Edits to a minibinder against a Marinobacter copper-binding protein

Target, a copper-binding protein from Marinobacter, or possibly one domain of it: MKIRHVFLTTALGLSLMSGLGFAQGTASSAAEPAKEQSEASIQSTGTVVATDPAKNKVTLDHEPIPELGWPRMKMPFSVAPEVDLESFSKGDKVVFSLSPAEGGHKITRIAKE

Starting binder, 78 residues: QSYREMKRAFLEFARENGLDPRDRKVEIAKYLALNYLYMYGFEEEIFERILREMEGVEEEVKNLARRIWRYVRRRLQQ

The two are predicted to dock like this:
């Protein structure tokens, strides 16, 4: 006569697996970088104060530019050579795009509103 | 003169005066001073007139821009 002891001790171990294994790494979700690297050109609006088409320069009374932390200012910009500044006059309301350049920021696109 | 030379002179000015180049007011004053120097050269009267007309910029920032403008102009003339 042989001893058959079935000591199935772990049938209730289910509660162990659900209860205690919870050092779940919600910490891993904190490893996500908060910053995006790529920046698009900055678009803003303003009014033409002056143009110098021969030198590819324009001075704008521009609205605040939050992406740069700029308040409303009268700021001179270089303009990309493909822009036709001769078509703009003092007082024109414009939408424009800025990109970083040697002279600080350059206007790459400008259009009457 | 090149904008790079003007930036170098600005950084020297900031260091000598204990200014943080990343401070928002310092950065705005730098752009005002350097962009007007780059675009209009040494025409102080033009720069001064336009600063006086800028209502959206604090007087502290305008005064700093004037100091940077004069310093950088002096360094470019050497």
């Amino acid at each position: 006569m042989k001893i058959r002891h079935v000591f199935l001790t772990t049938a209730l171990g289910l509660s162990l697996m659900s209860g205690l294994g919870f050092a779940q790494g919600t910490a891993s979700s904190a490893a996500e970088p908060a910053k995006e690297q790529s920046e698009a050109s900055i678009q803003s609006t303003g009014t033409v104060v002056a143009t110098d088409p021969a030198k590819n320069k324009v001075t704008l009374d521009h609205e605040p530019i939050p992406e740069l932390g700029w308040p409303r200012m009268k700021m001179p910009f270089s303009v990309a050579p493909e822009v036709d500044l001769e078509s703009f006059s003092k007082g024109d309301k414009v939408v424009f795009s800025l990109s970083p350049a040697e002279g600080g920021h350059k206007i790459t696109r400008i259009a009457k509103e | 003169q090149s904008y790079r030379e003007m930036k170098r002179a600005f950084l020297e000015f900031a260091r000598e005066n204990g200014l943080d180049p990343r401070d928002r007011k310092v950065e705005i004053a730098k752009y005002l001073a350097l962009n007007y120097l780059y675009m209009y050269g040494f025409e102080e009267e033009i720069f001064e007139r336009i600063l006086r007309e800028m209502e959206g910029v604090e007087e502290e920032v305008k005064n700093l821009a004037r100091r940077i403008w004069r310093y950088v102009r002096r360094r470019l003339q050497q």

The site centred on the target's G69 to S78, a loop running into a strand. This stretch offered the nonpolar side chains of W70, P71, M73, M75, P76 and F77, with the positively charged R72 and K74 among them. Target K57, T59 and E102 to H105 completed the surface.

The starting binder met it mainly through helix 2, from R24 to M39, with further contacts from Y3 in helix 1, E53 in helix 3, and loop residues Y40, M54 and V57. All structures and binding changes described here were computed by a predictive model, not measured.

1. Y36->W/G56->S probably made a better binder. In helix 2, W36 kept the tyrosine's hydrogen bond to the target's K74 backbone and its contact with P76, while the larger ring also reached T59 and M75. Loop residue S56 lay against target R72 and hydrogen-bonded to its backbone, where glycine had only grazed the surface. The binder shifted, its Y31 leaving target H105 and its V57 leaving target M73. Either edit could explain the gain, and both were carried forward.

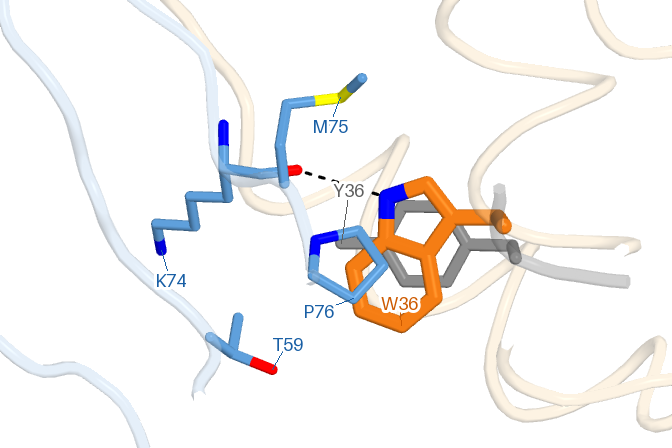
Y36->W beside target T59, K74, M75 and P76, with the old side chain gray, the new one orange and target residues blue. These views use one predicted model apiece and draw its polar contacts as dashes; only those that persist from model to model count as bonds in the text.

2. The next step was N35->S/Y38->H, and predicted affinity fell sharply. In helix 2, N35 had rested on target M75 and Y38 on target G103, but their smaller replacements hardly reached those partners. The binder moved, and its S56 lost the hydrogen bond to target R72. Thinner packing was a likely cause, and the edits were dropped.

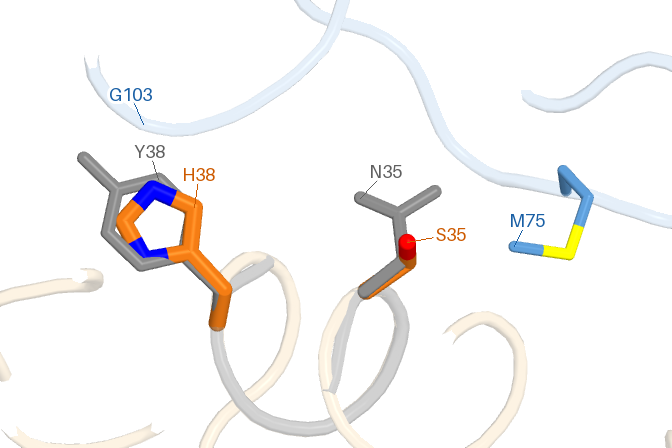
N35->S/Y38->H near target M75 and G103, with the old binder overlaid on the new pose.

3. With Y31->L/I50->G, the binder was expected to bind less avidly. L31 in helix 2 kept the contact with target W70 and added M75, although binder W36 lost its own contact with that methionine. I50 had only brushed target K74, and G50 made no lasting contact. Glycine may also have destabilised helix 3. Neither edit was kept.

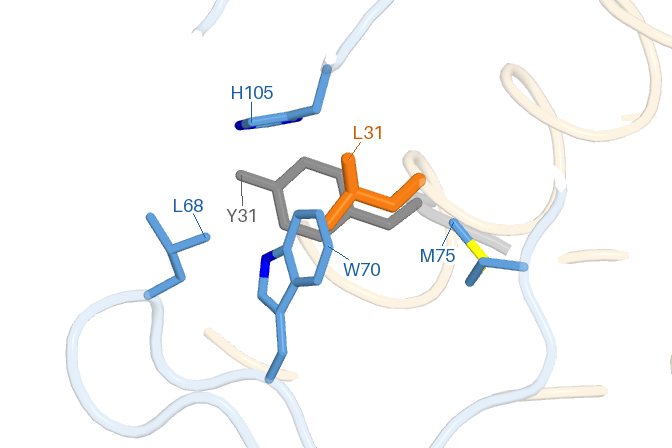
Y31->L among target L68, W70, M75 and H105.

4. After Y38->W/E53->A, the modelled hold on the target was far looser than that of the running best. The bulky W38 gave up target G103 and only skimmed K57, while A53 could not form the glutamate's salt bridge with target K74. The shifted binder brought its V57 back onto target M73, apparently too little compensation, and the pair was discarded.

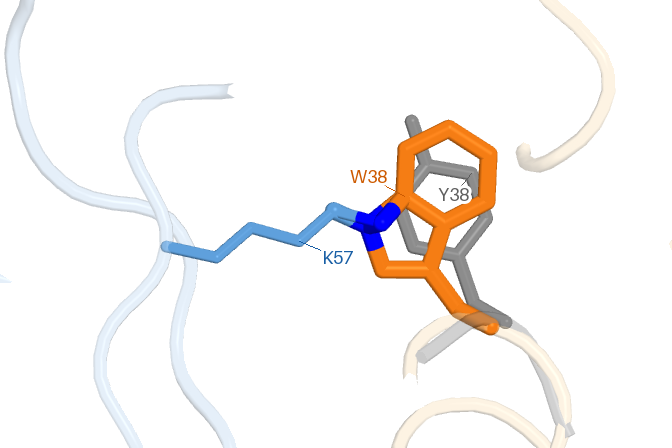
Y38->W near target K57, with the old binder overlaid on the new pose.

5. N35->E/M39->G probably made a much worse binder. E35 still lay on target M75, as asparagine had. At the end of helix 2, however, M39 had spanned target K57, P76, F77 and S78 and made a backbone hydrogen bond to K57. Glycine retained none of this, and the pose changed. That loss seemed the likelier cause, though the edits were not separated. Both were dropped.

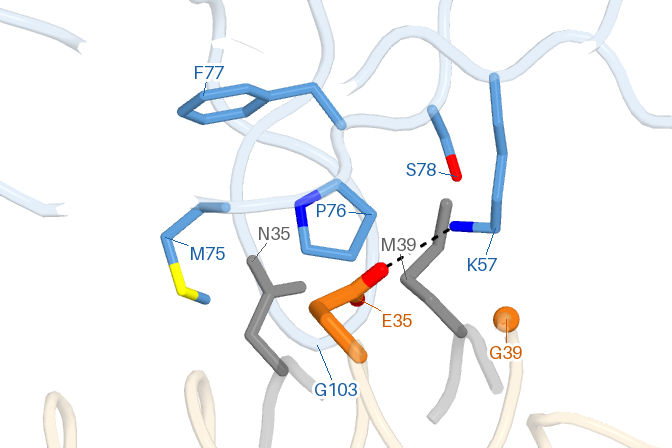
N35->E/M39->G with target K57, M75, P76, F77, S78 and G103.

6. This step introduced I28->V/E53->A, and computed affinity worsened. V28 in helix 2 stayed on target P71 and added M73, but A53 again forfeited the salt bridge with target K74. Elsewhere, binder R4 paired with target E102 and binder Y31 regained target H105, while binder W36 left target M75. A second setback involving A53 suggested that the acid was useful, without proving it. The running best stood.

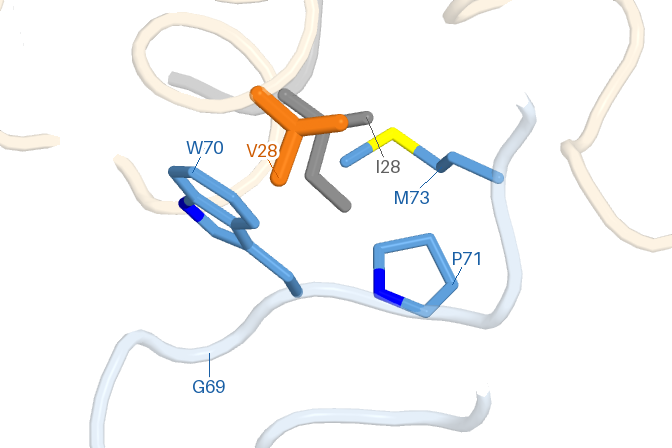
I28->V beside target G69, W70, P71 and M73.

7. With W36->Y/Y40->L, the prediction was for less avid binding. Restoring tyrosine at 36 preserved the hydrogen bond to the target's K74 backbone and the contact with P76, but surrendered T59 and M75. In the loop after helix 2, leucine failed to keep Y40's contact with target P76. Both edits reduced coverage of the strands, a plausible reason for the decline, and neither was retained.

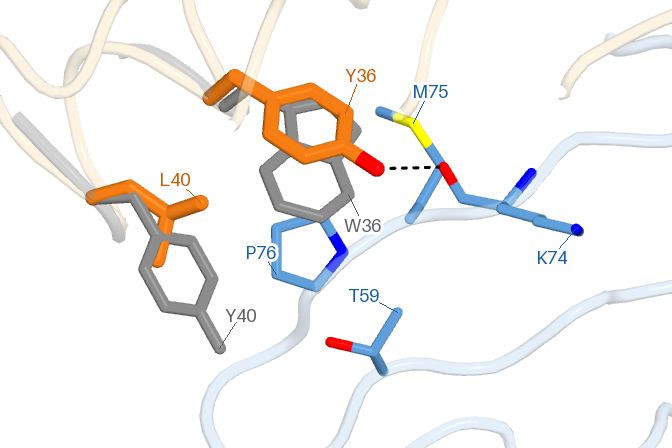
W36->Y/Y40->L against target T59, K74, M75 and P76.

8. After I28->L/V57->A, the binder was predicted to hold on much more loosely than the running best. L28 touched target M73 as well as the isoleucine's partner, P71. In the binder's loop, A57 lost only the valine's glancing contacts with target R72 and M73. These small changes did not explain so large a fall. The edits were set aside.

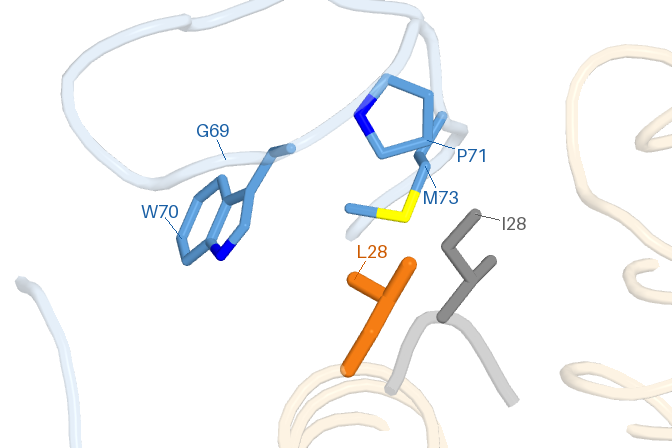
I28->L beside target G69, W70, P71 and M73.

9. L32->F/Y38->F/Y40->F probably gave a far poorer binder. In the middle of helix 2, L32 had lain against target M73 and M75, whereas F32 met only M75. F38 added target E102 to its G103 contact, and F40 stayed on target P76. Binder Y31 replaced binder W36 against target M75. A rigid ring at 32 may have fitted the methionines badly, but the missing tyrosine hydroxyls could also have mattered. None was kept.

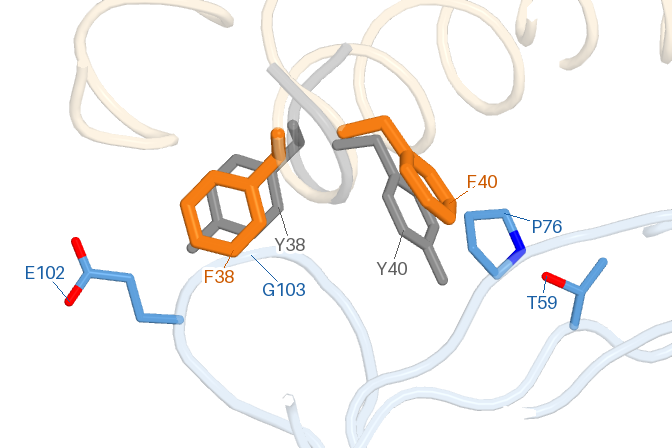
Y38->F/Y40->F with target T59, P76, E102 and G103.

10. Next came R24->S/Y38->A, and predicted affinity declined. Early in helix 2, S24 lost the arginine's faint contact with target G69, while A38 left target G103 and only grazed K57. As the binder moved, its I28 traded target P71 for W70 and M73, and its Y31 reached H105. Binder W36 lost target M75, and binder M39 lost its backbone hydrogen bond to target K57. The cost may thus have been spread along the helix. Both edits were dropped.

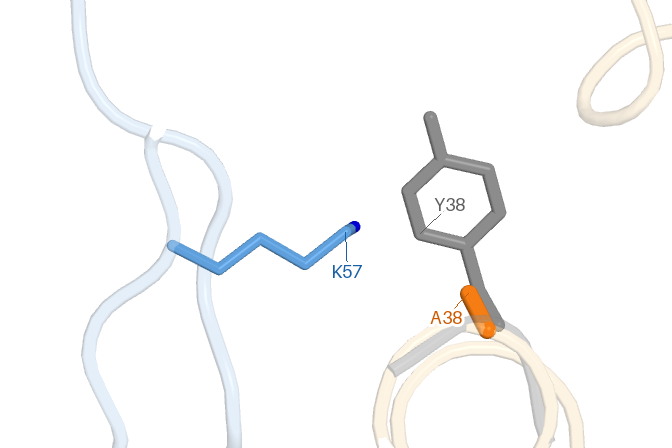
Y38->A near target K57, with the old binder overlaid on the new pose.

11. With Y31->D/M39->E, the binder was expected to bind far more avidly. D31 stayed against target W70 and added a hydrogen bond to it. E39 preserved the methionine's contacts with target P76, F77 and S78 and the backbone hydrogen bond to K57. It also formed a salt bridge with that lysine and hydrogen-bonded to the side chain and backbone of target S78. Binder V57 returned to target M73. Each acid appeared to find a polar partner while retaining packing, and both joined the running best.

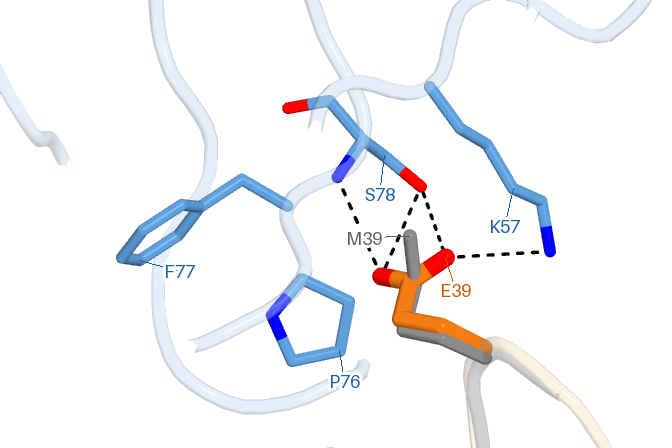
M39->E among target K57, P76, F77 and S78, with the old binder overlaid on the new pose.

12. After Y3->L/E39->P/S56->P, the computed hold was far weaker than that of the new running best. Y3 had covered target G103 and G104, E39 had bonded to target K57 and S78, and S56 to target R72. The variant could not be placed reliably, so its contacts were unknown. Proline lacks those polar side chains and could have distorted the end of helix 2. The edits were rejected.

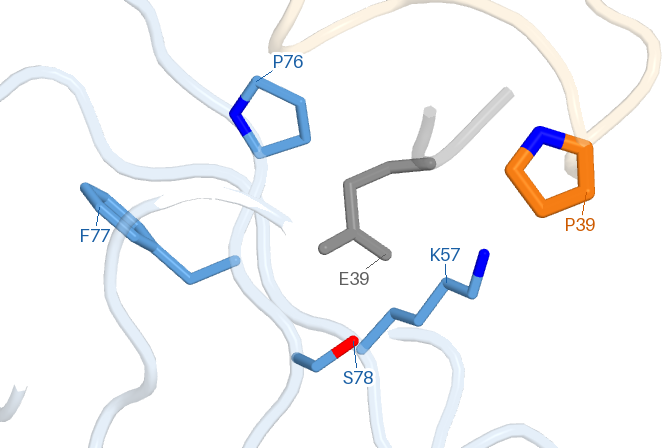
E39->P near target K57, P76, F77 and S78, with the variant overlaid on the earlier pose.

13. A9->L/L32->E probably produced a much worse binder. A9 in helix 1 had made no lasting target contact, and L32 had rested on target M73. No dependable pose emerged for the variant. A charge against the methionine surface may have been costly, or the larger residue at 9 may have disturbed the binder's fold. Neither went forward.

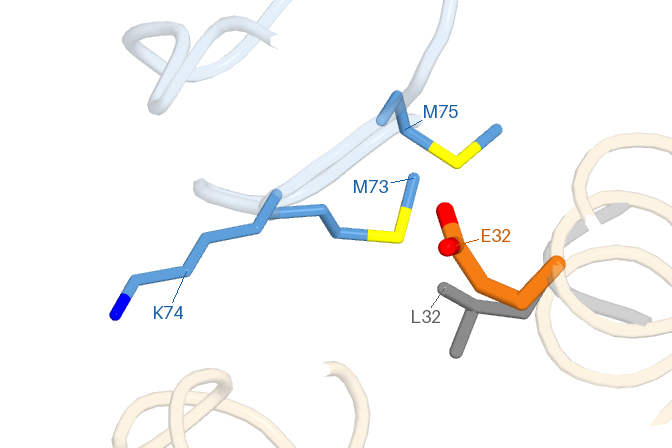
L32->E near target M73, K74 and M75, with the variant overlaid on the earlier pose.

14. This step made L32->M/M54->P, and modelled affinity dropped steeply. M32 met target M73 as leucine had. In the loop after helix 3, P54 lost the methionine's contacts with target M73 and K74, and nearby binder S56 no longer nestled against target R72. The contacts pointed more to the proline than to M32, but both were discarded.

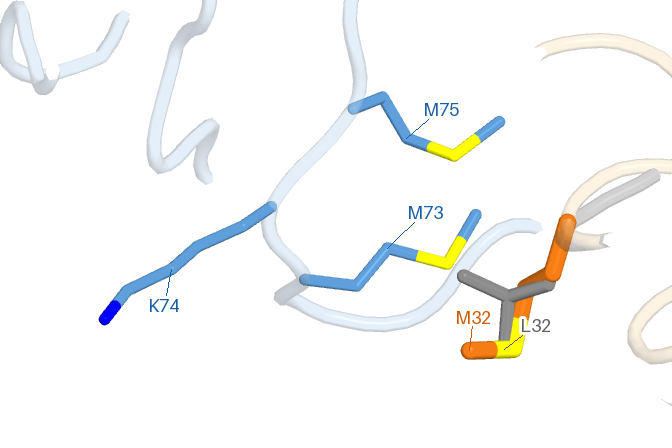
L32->M beside target M73, K74 and M75.

15. With N35->M/Y40->M/E43->D, the binder was predicted to bind more avidly. M35 extended the asparagine's contact with target M75 to F77, plausibly because a long, nonpolar side chain suited that patch. M40 kept the tyrosine's contact with target P76, and loop position 43 had no stable target contact before or after. Binder W36 and I50 also settled against target K74. No edit was tested alone, and all were carried forward.

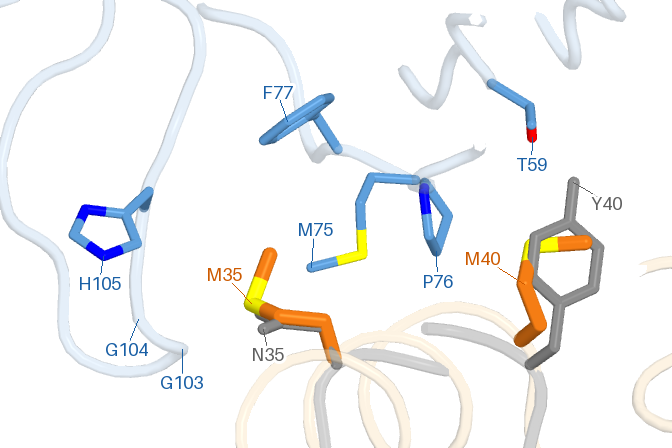
N35->M/Y40->M with target T59, M75, P76, F77 and G103 to H105.

16. After I28->E/E39->S, the expected hold was much looser than that of the running best. I28 had sat on target P71, and E39 had linked target K57 with the strand from P76 to S78. The variant's placement was too uncertain to assign contacts. Glutamate probably suited the nonpolar proline poorly, and serine lacked the charge for the salt bridge. The edits were not kept.

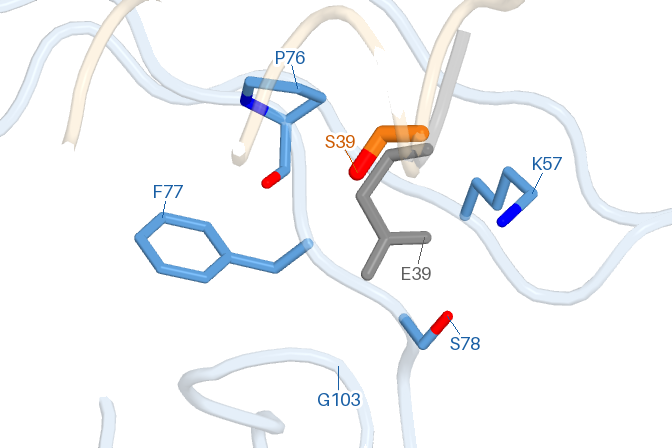
E39->S near target K57, P76, F77, S78 and G103, with the variant overlaid on the earlier pose.

The best design overall came from step 15 and carried Y31->D/N35->M/Y36->W/M39->E/Y40->M/E43->D/G56->S. It was predicted to bind far better than the start, with a confidently modelled interface.

Final binder: QSYREMKRAFLEFARENGLDPRDRKVEIAKDLALMWLYEMGFDEEIFERILREMESVEEEVKNLARRIWRYVRRRLQQ

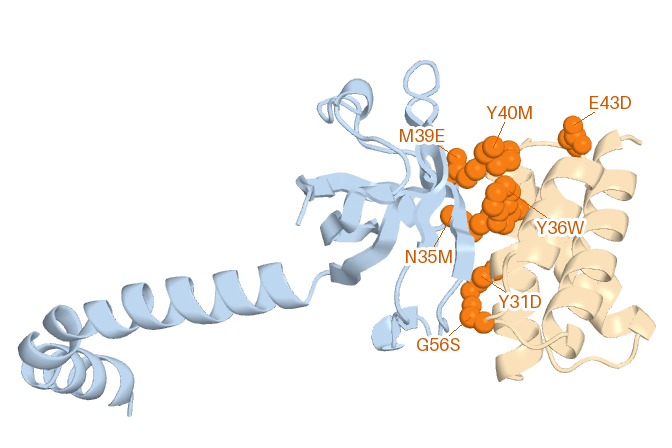
The final complex, with the target pale blue, the binder pale orange and side chains that differ from the start as orange spheres.

The predictions favored a binder whose helix 2 covered the target's nonpolar stretch and met the polar groups around it. Packing came from binder I28 on target P71, L32 on target M73, a flexible M35 on target M75 and F77, and a broad W36 ring across target T59, K74 and P76. Acids were favored where a partner was available, with D31 at target W70 and E39 at target K57 and S78. Around this core, binder Y3 and Y38 lay on target G103, M40 on target P76, and M54 and V57 on target M73, while the small, polar S56 bonded to the target's R72 backbone. Binder E53 also seemed worth keeping, although its final link to target K74 was a backbone hydrogen bond rather than a salt bridge.

The predictions went against designs with acids at binder positions 28 or 32, short side chains at 39, proline at 39, 54 or 56, alanine at 53, or any tested replacement of Y38. Even conservative edits at 28 and 32 appeared only in poorer designs. Because edits always came in groups, these preferences remained inferences from the combinations tried.